Client: A phenylalanine in a target loop, touched by both antibody chains, stands out at this site. The target is an archaeal homolog of translation factor SUI1.

Target sequence: MAEKIGVCPTCGLPLDICTCKVIEREARKIKIYTTTRKFGKPVTLIEGIDDRSVKPVLKNLKQKLACGGSYKDNKIELQGNHTQKAKEILIKLGFDKEMIEEG

Starting antibody Fv: VH: EVQLQQSGVELVRAGSSVKMSCKASGYSVTSYATNWVKQRPGQGLEWIGYNDPYLGRITYNEKFKGKTTLTVDKSSNTAYMQLRSLTSEDSAVYFCARGSSPPTNRILDYWGQGTTLTVSS VL: DIQMTQIPSSLSASLGDRVSISCRASQDIGIALNWYQQKPDGTIKLLIYFAEALESGVPSRFSGSGSGTDYSLTISNLEQEDIATYFCQQTASSSSTFGGGTKLEIK

Folding the sequences together gives this model.
Amino acid sequence: MAEKIGVCPTCGLPLDICTCKVIEREARKIKIYTTTRKFGKPVTLIEGIDDRSVKPVLKNLKQKLACGGSYKDNKIELQGNHTQKAKEILIKLGFDKEMIEEG
Amino acid sequence: EVQLQQSGVELVRAGSSVKMSCKASGYSVTSYATNWVKQRPGQGLEWIGYNDPYLGRITYNEKFKGKTTLTVDKSSNTAYMQLRSLTSEDSAVYFCARGSSPPTNRILDYWGQGTTLTVSS
Amino acid sequence: DIQMTQIPSSLSASLGDRVSISCRASQDIGIALNWYQQKPDGTIKLLIYFAEALESGVPSRFSGSGSGTDYSLTISNLEQEDIATYFCQQTASSSSTFGGGTKLEIK
Repeated sequence: MAEKIGVCPTCGLPLDICTCKVIEREARKIKIYTTTRKFGKPVTLIEGIDDRSVKPVLKNLKQKLACGGSYKDNKIELQGNHTQKAKEILIKLGFDKEMIEEG
Repeated sequence: EVQLQQSGVELVRAGSSVKMSCKASGYSVTSYATNWVKQRPGQGLEWIGYNDPYLGRITYNEKFKGKTTLTVDKSSNTAYMQLRSLTSEDSAVYFCARGSSPPTNRILDYWGQGTTLTVSS
Repeated sequence: DIQMTQIPSSLSASLGDRVSISCRASQDIGIALNWYQQKPDGTIKLLIYFAEALESGVPSRFSGSGSGTDYSLTISNLEQEDIATYFCQQTASSSSTFGGGTKLEIK
């Protein structure tokens, strides 16, 4: 493909309407949210933690929040409703607050 | 294999500028942050800042704002650091280092060999 | 800035010894602390991240511990190749800082 002035080399759209970087940023965001398991028990789910960080991050979250937790289906799962406190812990670990979404 | 190859020894005059290179291999320079670290003789390590093209973010240690410009060139897979208005205080070894996977971009898992800068009067 | 105080600044030990290097943060940084080794030729590598996680390829005689403000790097069964300067690093704030370093010599 011949390269054109003002055209994204990845998607082929004009650079002024290309969303490749925006989409890439959104796909890599950390997402923290609460949902319900059996018998109405709340759990907090965290998506987007990189593989090398999962074990130490999960251990730290369990210790700081004094709760149970596990890693499955590419998500950290914590017993209880910890969305806000988990976000604060992740920020303290050096995760960028702008890349963390509550939801 | 992940490697960072830095430009060689630089001898420059006070008052001038220098631009150092850090060529990445084994990964794309646009997918990880490149951090820069200063080490003066007899002193420890001093973090300068990072350029994270993936996040679209450049962060400087406040001490180095105005002194330093961090850039990347995707086509050559190379990160650069420019230092301006050089003085003898800038004589040091400068390292580039890869930040680990986003979002933990300041855990420095691979380091270049360092560039020795000597600033002469 | 978060200040990182590293002690001792230098240390001399024998082959086979077990040594510990201390790092203290001026405020709570949780587990956002890493350890690095700088060999005498100037090369640097990551040893420990998130206070206790061992980087791939690093010998298991290296271990890290601590949380909050006080951290240790422990090297058991010292070998000749462990002659180096060791640095801690905090990554809790947007502006990262290193400890002053600990120079390890084998006598």

Consultant: Every structure and binding outcome here is computed, not measured. Numbering runs sequentially along each chain. Binder residues carry HC (heavy chain) or LC (light chain); the rest, like that Phe95, are the target's. Each mutant builds on the best design so far and is compared with it.

Client: Is a mutant with HC proline 102 to tyrosine, HC proline 103 to alanine, LC tyrosine 49 to aspartate and LC glutamate 52 to aspartate worth synthesizing?

Consultant: No, it is predicted to bind worse. HC Tyr102 packs more on Arg28, HC Ala103 still touches Ile30 and Phe95, and LC Asp52 still pairs with Lys59. But LC Asp49 loses the tyrosine's packing and hydrogen bond with Arg52, a plausible cost.

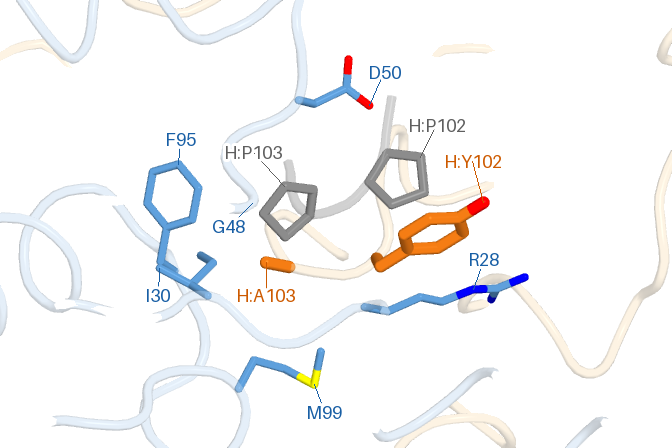
HC proline 102 to tyrosine and proline 103 to alanine near Arg28 and Phe95, with old side chains gray, new ones orange and target residues blue. Here and below, any dashes link polar atoms that lie close in one sampled model; the discussion ignores those that don't recur across predictions.

Client: Do HC serine 101 to aspartate, HC proline 103 to phenylalanine, LC aspartate 28 to tyrosine and LC alanine 32 to leucine improve complementarity?

Consultant: No, predicted binding worsens. The pose shifts: HC 101 leaves Asp50, perhaps through charge repulsion, HC 103 leaves Ile30, and LC 28 loses its Lys92 salt bridge. LC 32 stays on Leu93.

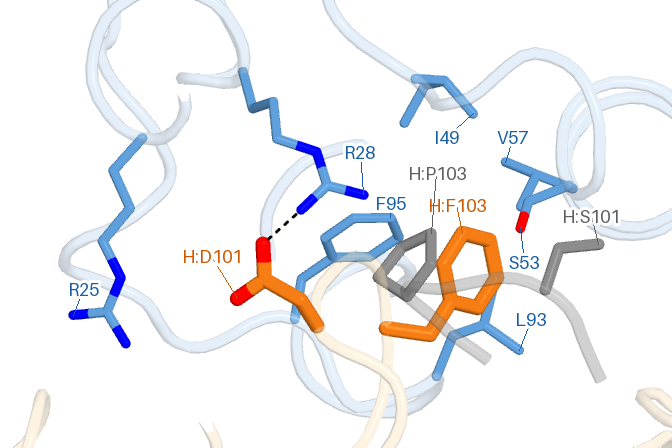
HC serine 101 to aspartate and proline 103 to phenylalanine, with Arg25 and Phe95.

Client: What happens to affinity with HC tyrosine 54 to leucine and HC proline 103 to tyrosine?

Consultant: Predicted affinity rises, so both carry forward. HC Leu54 trades Arg28 for the helical Glu24 and Arg25. HC Tyr103 keeps Ile30 and Phe95, adds Met99, and hydrogen-bonds to the Gly48 and Asp96 backbones. A hydroxyl-tipped ring seems to suit this greasy patch with polar edges, though the edits share the credit.

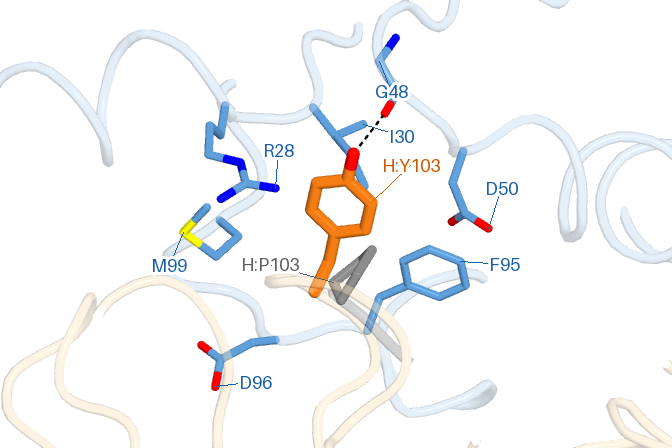
HC proline 103 to tyrosine among Ile30, Gly48, Phe95 and Met99.

Client: Would HC proline 102 to serine, HC arginine 106 to histidine, LC isoleucine 31 to tyrosine and LC alanine 92 to threonine leave binding unaffected?

Consultant: No, it is expected to drop. HC 102 stops packing on Arg28 and Met99, and the shorter HC His106 misses the Gly94 backbone. LC Tyr31 trades Pro56 for a hydrogen bond to Gln63, and LC 92 loses its faint contacts.

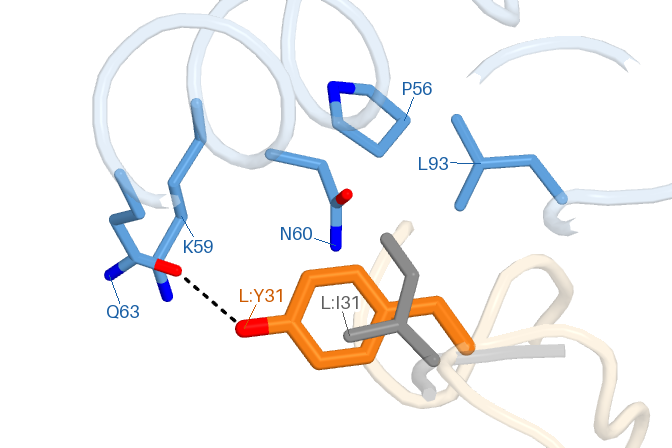
LC isoleucine 31 to tyrosine near Pro56, Asn60 and Gln63.

Client: Are LC tyrosine 49 to phenylalanine and LC phenylalanine 50 to isoleucine worth making?

Consultant: No, the model predicts weaker binding. LC Phe49 still packs on Arg52 but has no hydroxyl for its backbone. LC Ile50 keeps Pro56 while losing Ser53, Val57 and Phe95, so its shape may fit poorly.

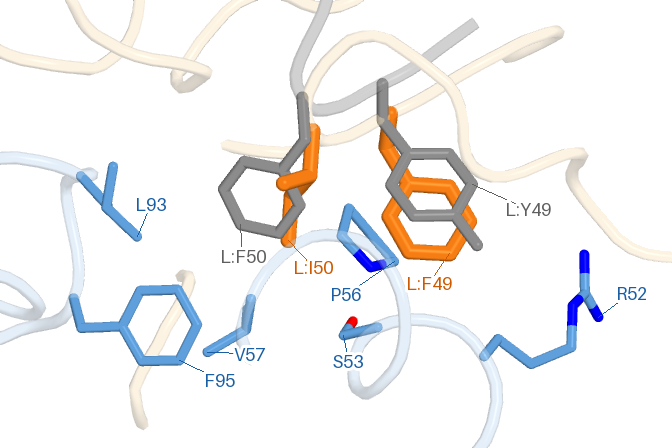
LC tyrosine 49 to phenylalanine and phenylalanine 50 to isoleucine, with Arg52 and Pro56.

Client: Do HC tyrosine 32 to glutamate and LC isoleucine 31 to glutamine improve the fit?

Consultant: No, computed binding worsens, although HC 32 turns its Arg28 hydrogen bond into a salt bridge. LC Gln31 swaps packing on Pro56, Asn60 and Leu93 for a hydrogen bond to Asn60, probably a poor trade on a largely nonpolar surface.

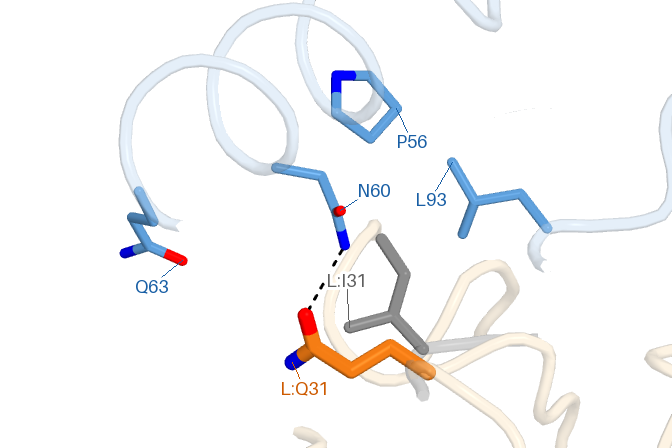
LC isoleucine 31 to glutamine beside Pro56, Asn60 and Leu93.

Client: How does affinity respond to HC serine 31 to valine, HC leucine 55 to glycine, HC tyrosine 103 to proline and LC glutamate 55 to glutamine?

Consultant: Predicted affinity falls. HC Val31 packs on Glu24 instead of hydrogen-bonding, HC Gly55 abandons Arg25, Asp96 and Met99, and HC Pro103 keeps only Phe95. LC Gln55 gives up the Arg52 salt bridge. Blame can't be apportioned.

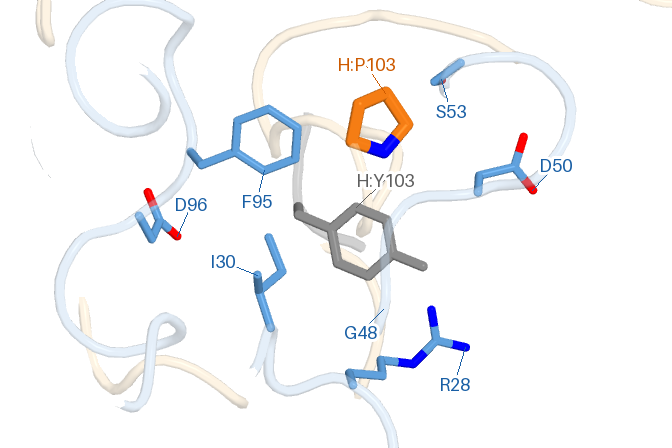
HC tyrosine 103 to proline, with Ile30, Gly48 and Phe95.

Client: Is binding unaffected by HC tyrosine 103 to valine, HC arginine 106 to aspartate, LC isoleucine 31 to asparagine and LC tyrosine 49 to histidine?

Consultant: No, it is predicted to drop sharply. The old residues engage Phe95, Gly94, Leu93 and Arg52, respectively, but the mutant's placement is too uncertain to say what replaces those contacts.

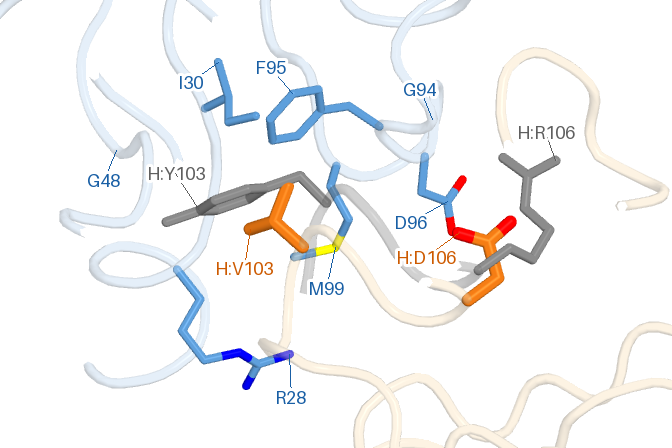
HC tyrosine 103 to valine and arginine 106 to aspartate, with Gly94 and Phe95.

Client: Should I synthesize HC serine 100 to asparagine with LC isoleucine 31 to valine, alanine 32 to isoleucine and phenylalanine 50 to methionine?

Consultant: No, predicted binding is far worse. HC Asn100 gains a hydrogen bond to Arg52 and LC Ile32 stays on Leu93. However, the smaller LC Val31 only grazes Asn60 and Leu93, and LC Met50 trades Ser53, Val57 and Phe95 for Leu93. Looser packing may be responsible.

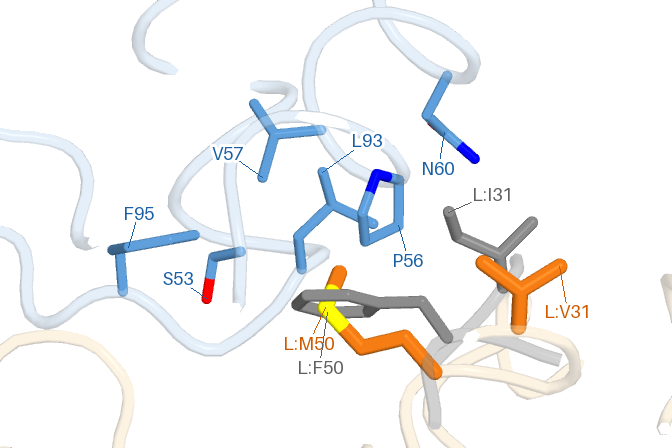
LC isoleucine 31 to valine and phenylalanine 50 to methionine near Pro56 and Leu93.

Client: Does HC threonine 104 to leucine improve complementarity?

Consultant: Yes, predicted binding improves, and this lone edit carries forward. Both residues pack on Phe95, so no new partner explains it. Presumably the larger, fully nonpolar leucine covers the ring better.

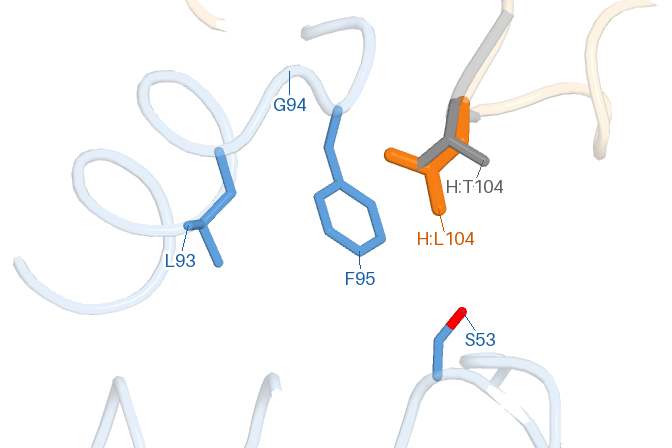
HC threonine 104 to leucine beside Phe95.

Client: What do HC tyrosine 103 to proline and LC glutamate 55 to glutamine do to affinity as a pair?

Consultant: Predicted affinity falls. Proline keeps the packing on Ile30, Phe95 and Met99 but loses the hydrogen bonds to Gly48, Asp50 and Asp96, having neither hydroxyl nor backbone NH. LC 55 again loses its Arg52 salt bridge, so the cause isn't isolated.

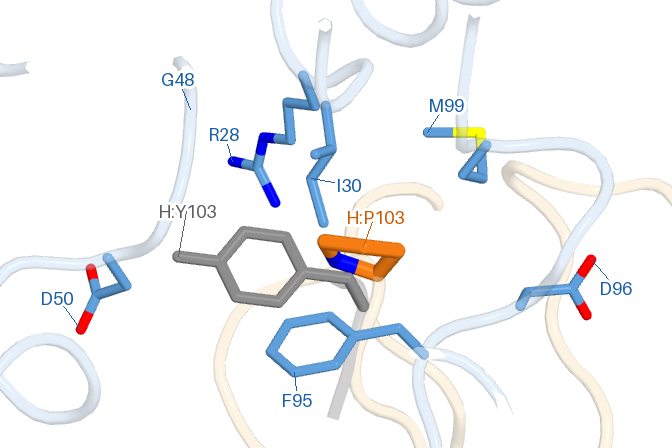
HC tyrosine 103 to proline, with Gly48, Asp50 and Asp96.

Client: Would HC tyrosine 32 to phenylalanine, leucine 54 to phenylalanine, arginine 57 to tyrosine and proline 102 to leucine leave binding alone?

Consultant: No, a large drop is predicted. HC Phe54 adds packing on Arg28 and Met99, and HC Leu102 stays on Arg28. But HC 32 loses its Arg28 hydrogen bond and HC 57 its Asp96 salt bridge, which extra bulk apparently can't offset.

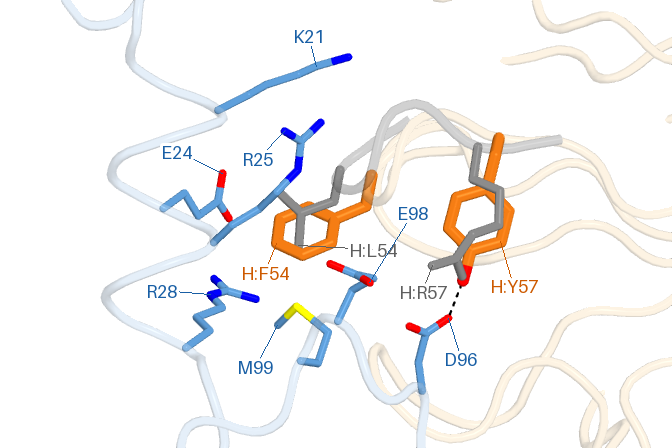
HC leucine 54 to phenylalanine and arginine 57 to tyrosine, with Arg25, Arg28 and Asp96.

Client: Are HC tyrosine 32 to glutamate and leucine 54 to aspartate worth synthesizing?

Consultant: No, expected binding is far worse. HC Asp54 forms salt bridges with Arg25 and Arg28 but gives up packing on Glu24 and Arg25, and HC Glu32 loses Arg28. Exposed charge pairs may not repay lost packing.

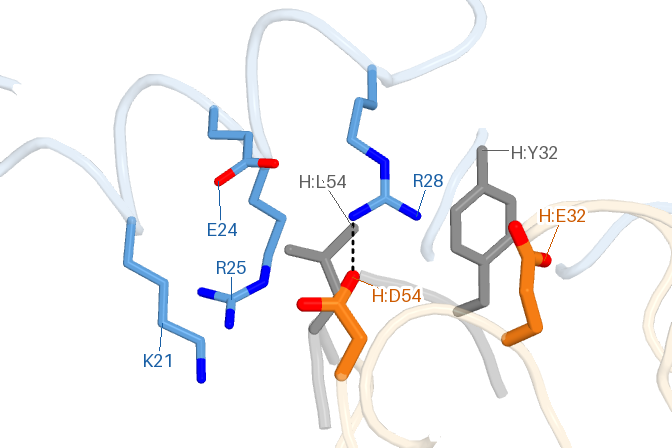
HC tyrosine 32 to glutamate and leucine 54 to aspartate near Glu24, Arg25 and Arg28.

Client: Do HC leucine 104 to proline and LC phenylalanine 50 to tryptophan improve complementarity?

Consultant: No, predicted binding is about the same, so neither is kept. HC Pro104 retains Phe95 and adds Gly94, while LC Trp50 adds Ser53 and Leu93. Losses elsewhere, including the backbone bond from HC Tyr103 to Asp96, may cancel those gains.

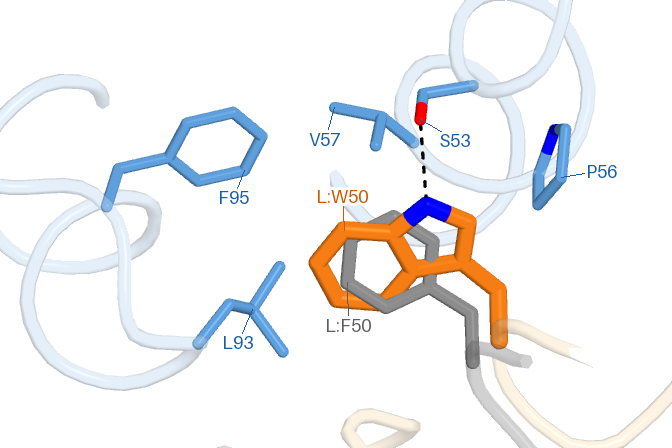
LC phenylalanine 50 to tryptophan among Ser53, Pro56, Leu93 and Phe95.

Client: What happens to affinity with HC proline 102 to arginine?

Consultant: Computed affinity falls. The arginine still packs on Arg28 and adds a hydrogen bond to its backbone, but brings two positive charges together. HC Tyr103 also loses Gly48, suggesting the loop is disturbed.

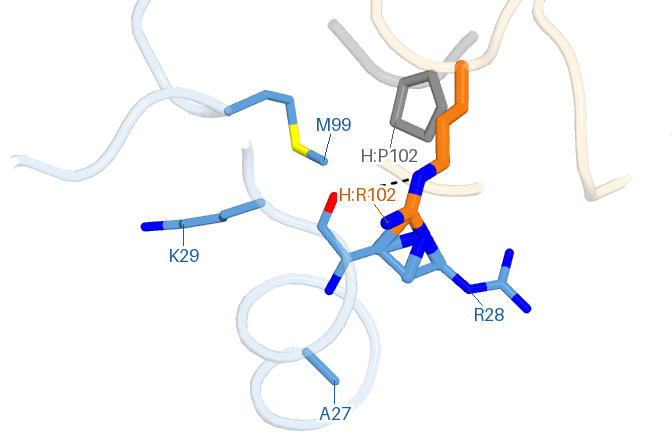
HC proline 102 to arginine beside Arg28.

Client: Would HC leucine 55 to glutamine and LC phenylalanine 50 to tyrosine leave binding unaffected?

Consultant: No, it is predicted to drop. HC Gln55 keeps Met99 but loses Arg25, Asp96 and Glu98. LC Tyr50 trades Val57 and Phe95 for packing and a backbone hydrogen bond at Leu93. Added polarity may suit either spot poorly.

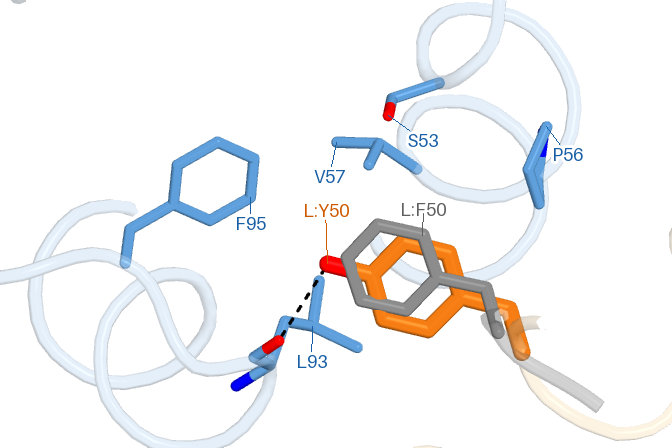
LC phenylalanine 50 to tyrosine, with Val57, Leu93 and Phe95.

Client: Is a mutant with LC tyrosine 49 to phenylalanine, phenylalanine 50 to leucine, glutamate 55 to glutamine and alanine 92 to serine worth making?

Consultant: Yes, likely, as predicted binding improves; all four carry forward. LC Phe49 trades its hydrogen bond for packing on Ser53, and LC Leu50 sits on Ser53 and Pro56, leaving Val57 and Phe95. LC Gln55 loses the Arg52 salt bridge. LC Ser92 hydrogen-bonds to the Lys92 backbone, which alanine barely reaches, and LC Asp28 pairs with Lys64. Those gains may outweigh the losses, but no edit is isolated.

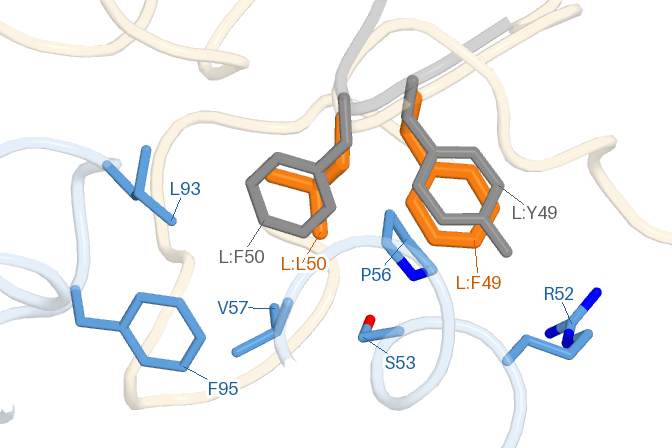
LC tyrosine 49 to phenylalanine and phenylalanine 50 to leucine, with Arg52, Ser53 and Pro56.

Client: Do LC glycine 30 to aspartate, serine 56 to proline, threonine 91 to lysine and serine 92 to glycine improve the fit?

Consultant: No, predicted binding worsens. LC Asp30 gains Asn60 and Lys64, LC Pro56 packs more on Arg52, and LC 91 remains marginal. Possible costs are the lost backbone bonds from LC 92 to Lys92 and HC Arg106 to Gly94.

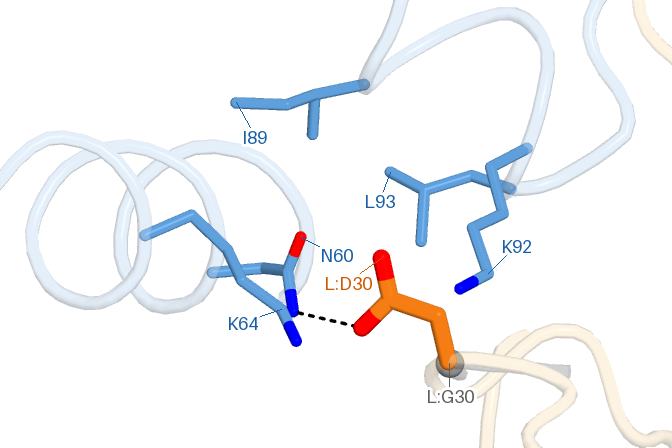
LC glycine 30 to aspartate near Asn60, Lys64 and Lys92.

Client: Which design is best overall?

Consultant: The one with HC Leu54, Tyr103 and Leu104 and LC Phe49, Leu50, Gln55 and Ser92. It is predicted to bind far better than the start, with a confidently modelled interface.

Its sequence: VH: EVQLQQSGVELVRAGSSVKMSCKASGYSVTSYATNWVKQRPGQGLEWIGYNDPLLGRITYNEKFKGKTTLTVDKSSNTAYMQLRSLTSEDSAVYFCARGSSPYLNRILDYWGQGTTLTVSS VL: DIQMTQIPSSLSASLGDRVSISCRASQDIGIALNWYQQKPDGTIKLLIFLAEALQSGVPSRFSGSGSGTDYSLTISNLEQEDIATYFCQQTSSSSSTFGGGTKLEIK

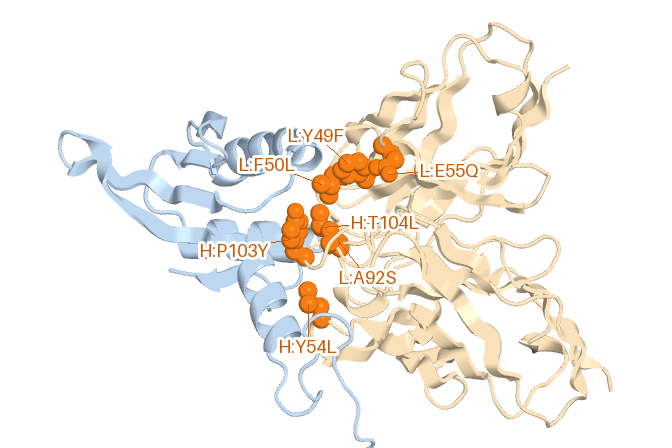
The final complex, target pale blue and binder pale orange, with side chains that differ from the start as orange spheres.

Client: What does this target want from a binder?

Consultant: The predictions favor nonpolar cover around Phe95, edged with hydrogen bonds: tyrosine at HC 103, leucine at HC 104 and arginine at HC 106. They favor leucines at HC 54 and 55 against Arg25, and arginine at HC 57 facing Asp96 and Glu98. Along Arg52, Pro56 and Leu93, they favor a ring at LC 49, isoleucine at LC 31 and a nonpolar LC 50, where leucine works in combination. Serine at LC 92 reaches the Lys92 backbone.

They disfavor arginine at HC 102, beside Arg28, and mutants that trade packing for charged or polar groups at HC 54, HC 55 or LC 31. Only the HC 104 leucine and HC 102 arginine are tested alone, so the other preferences are less certain.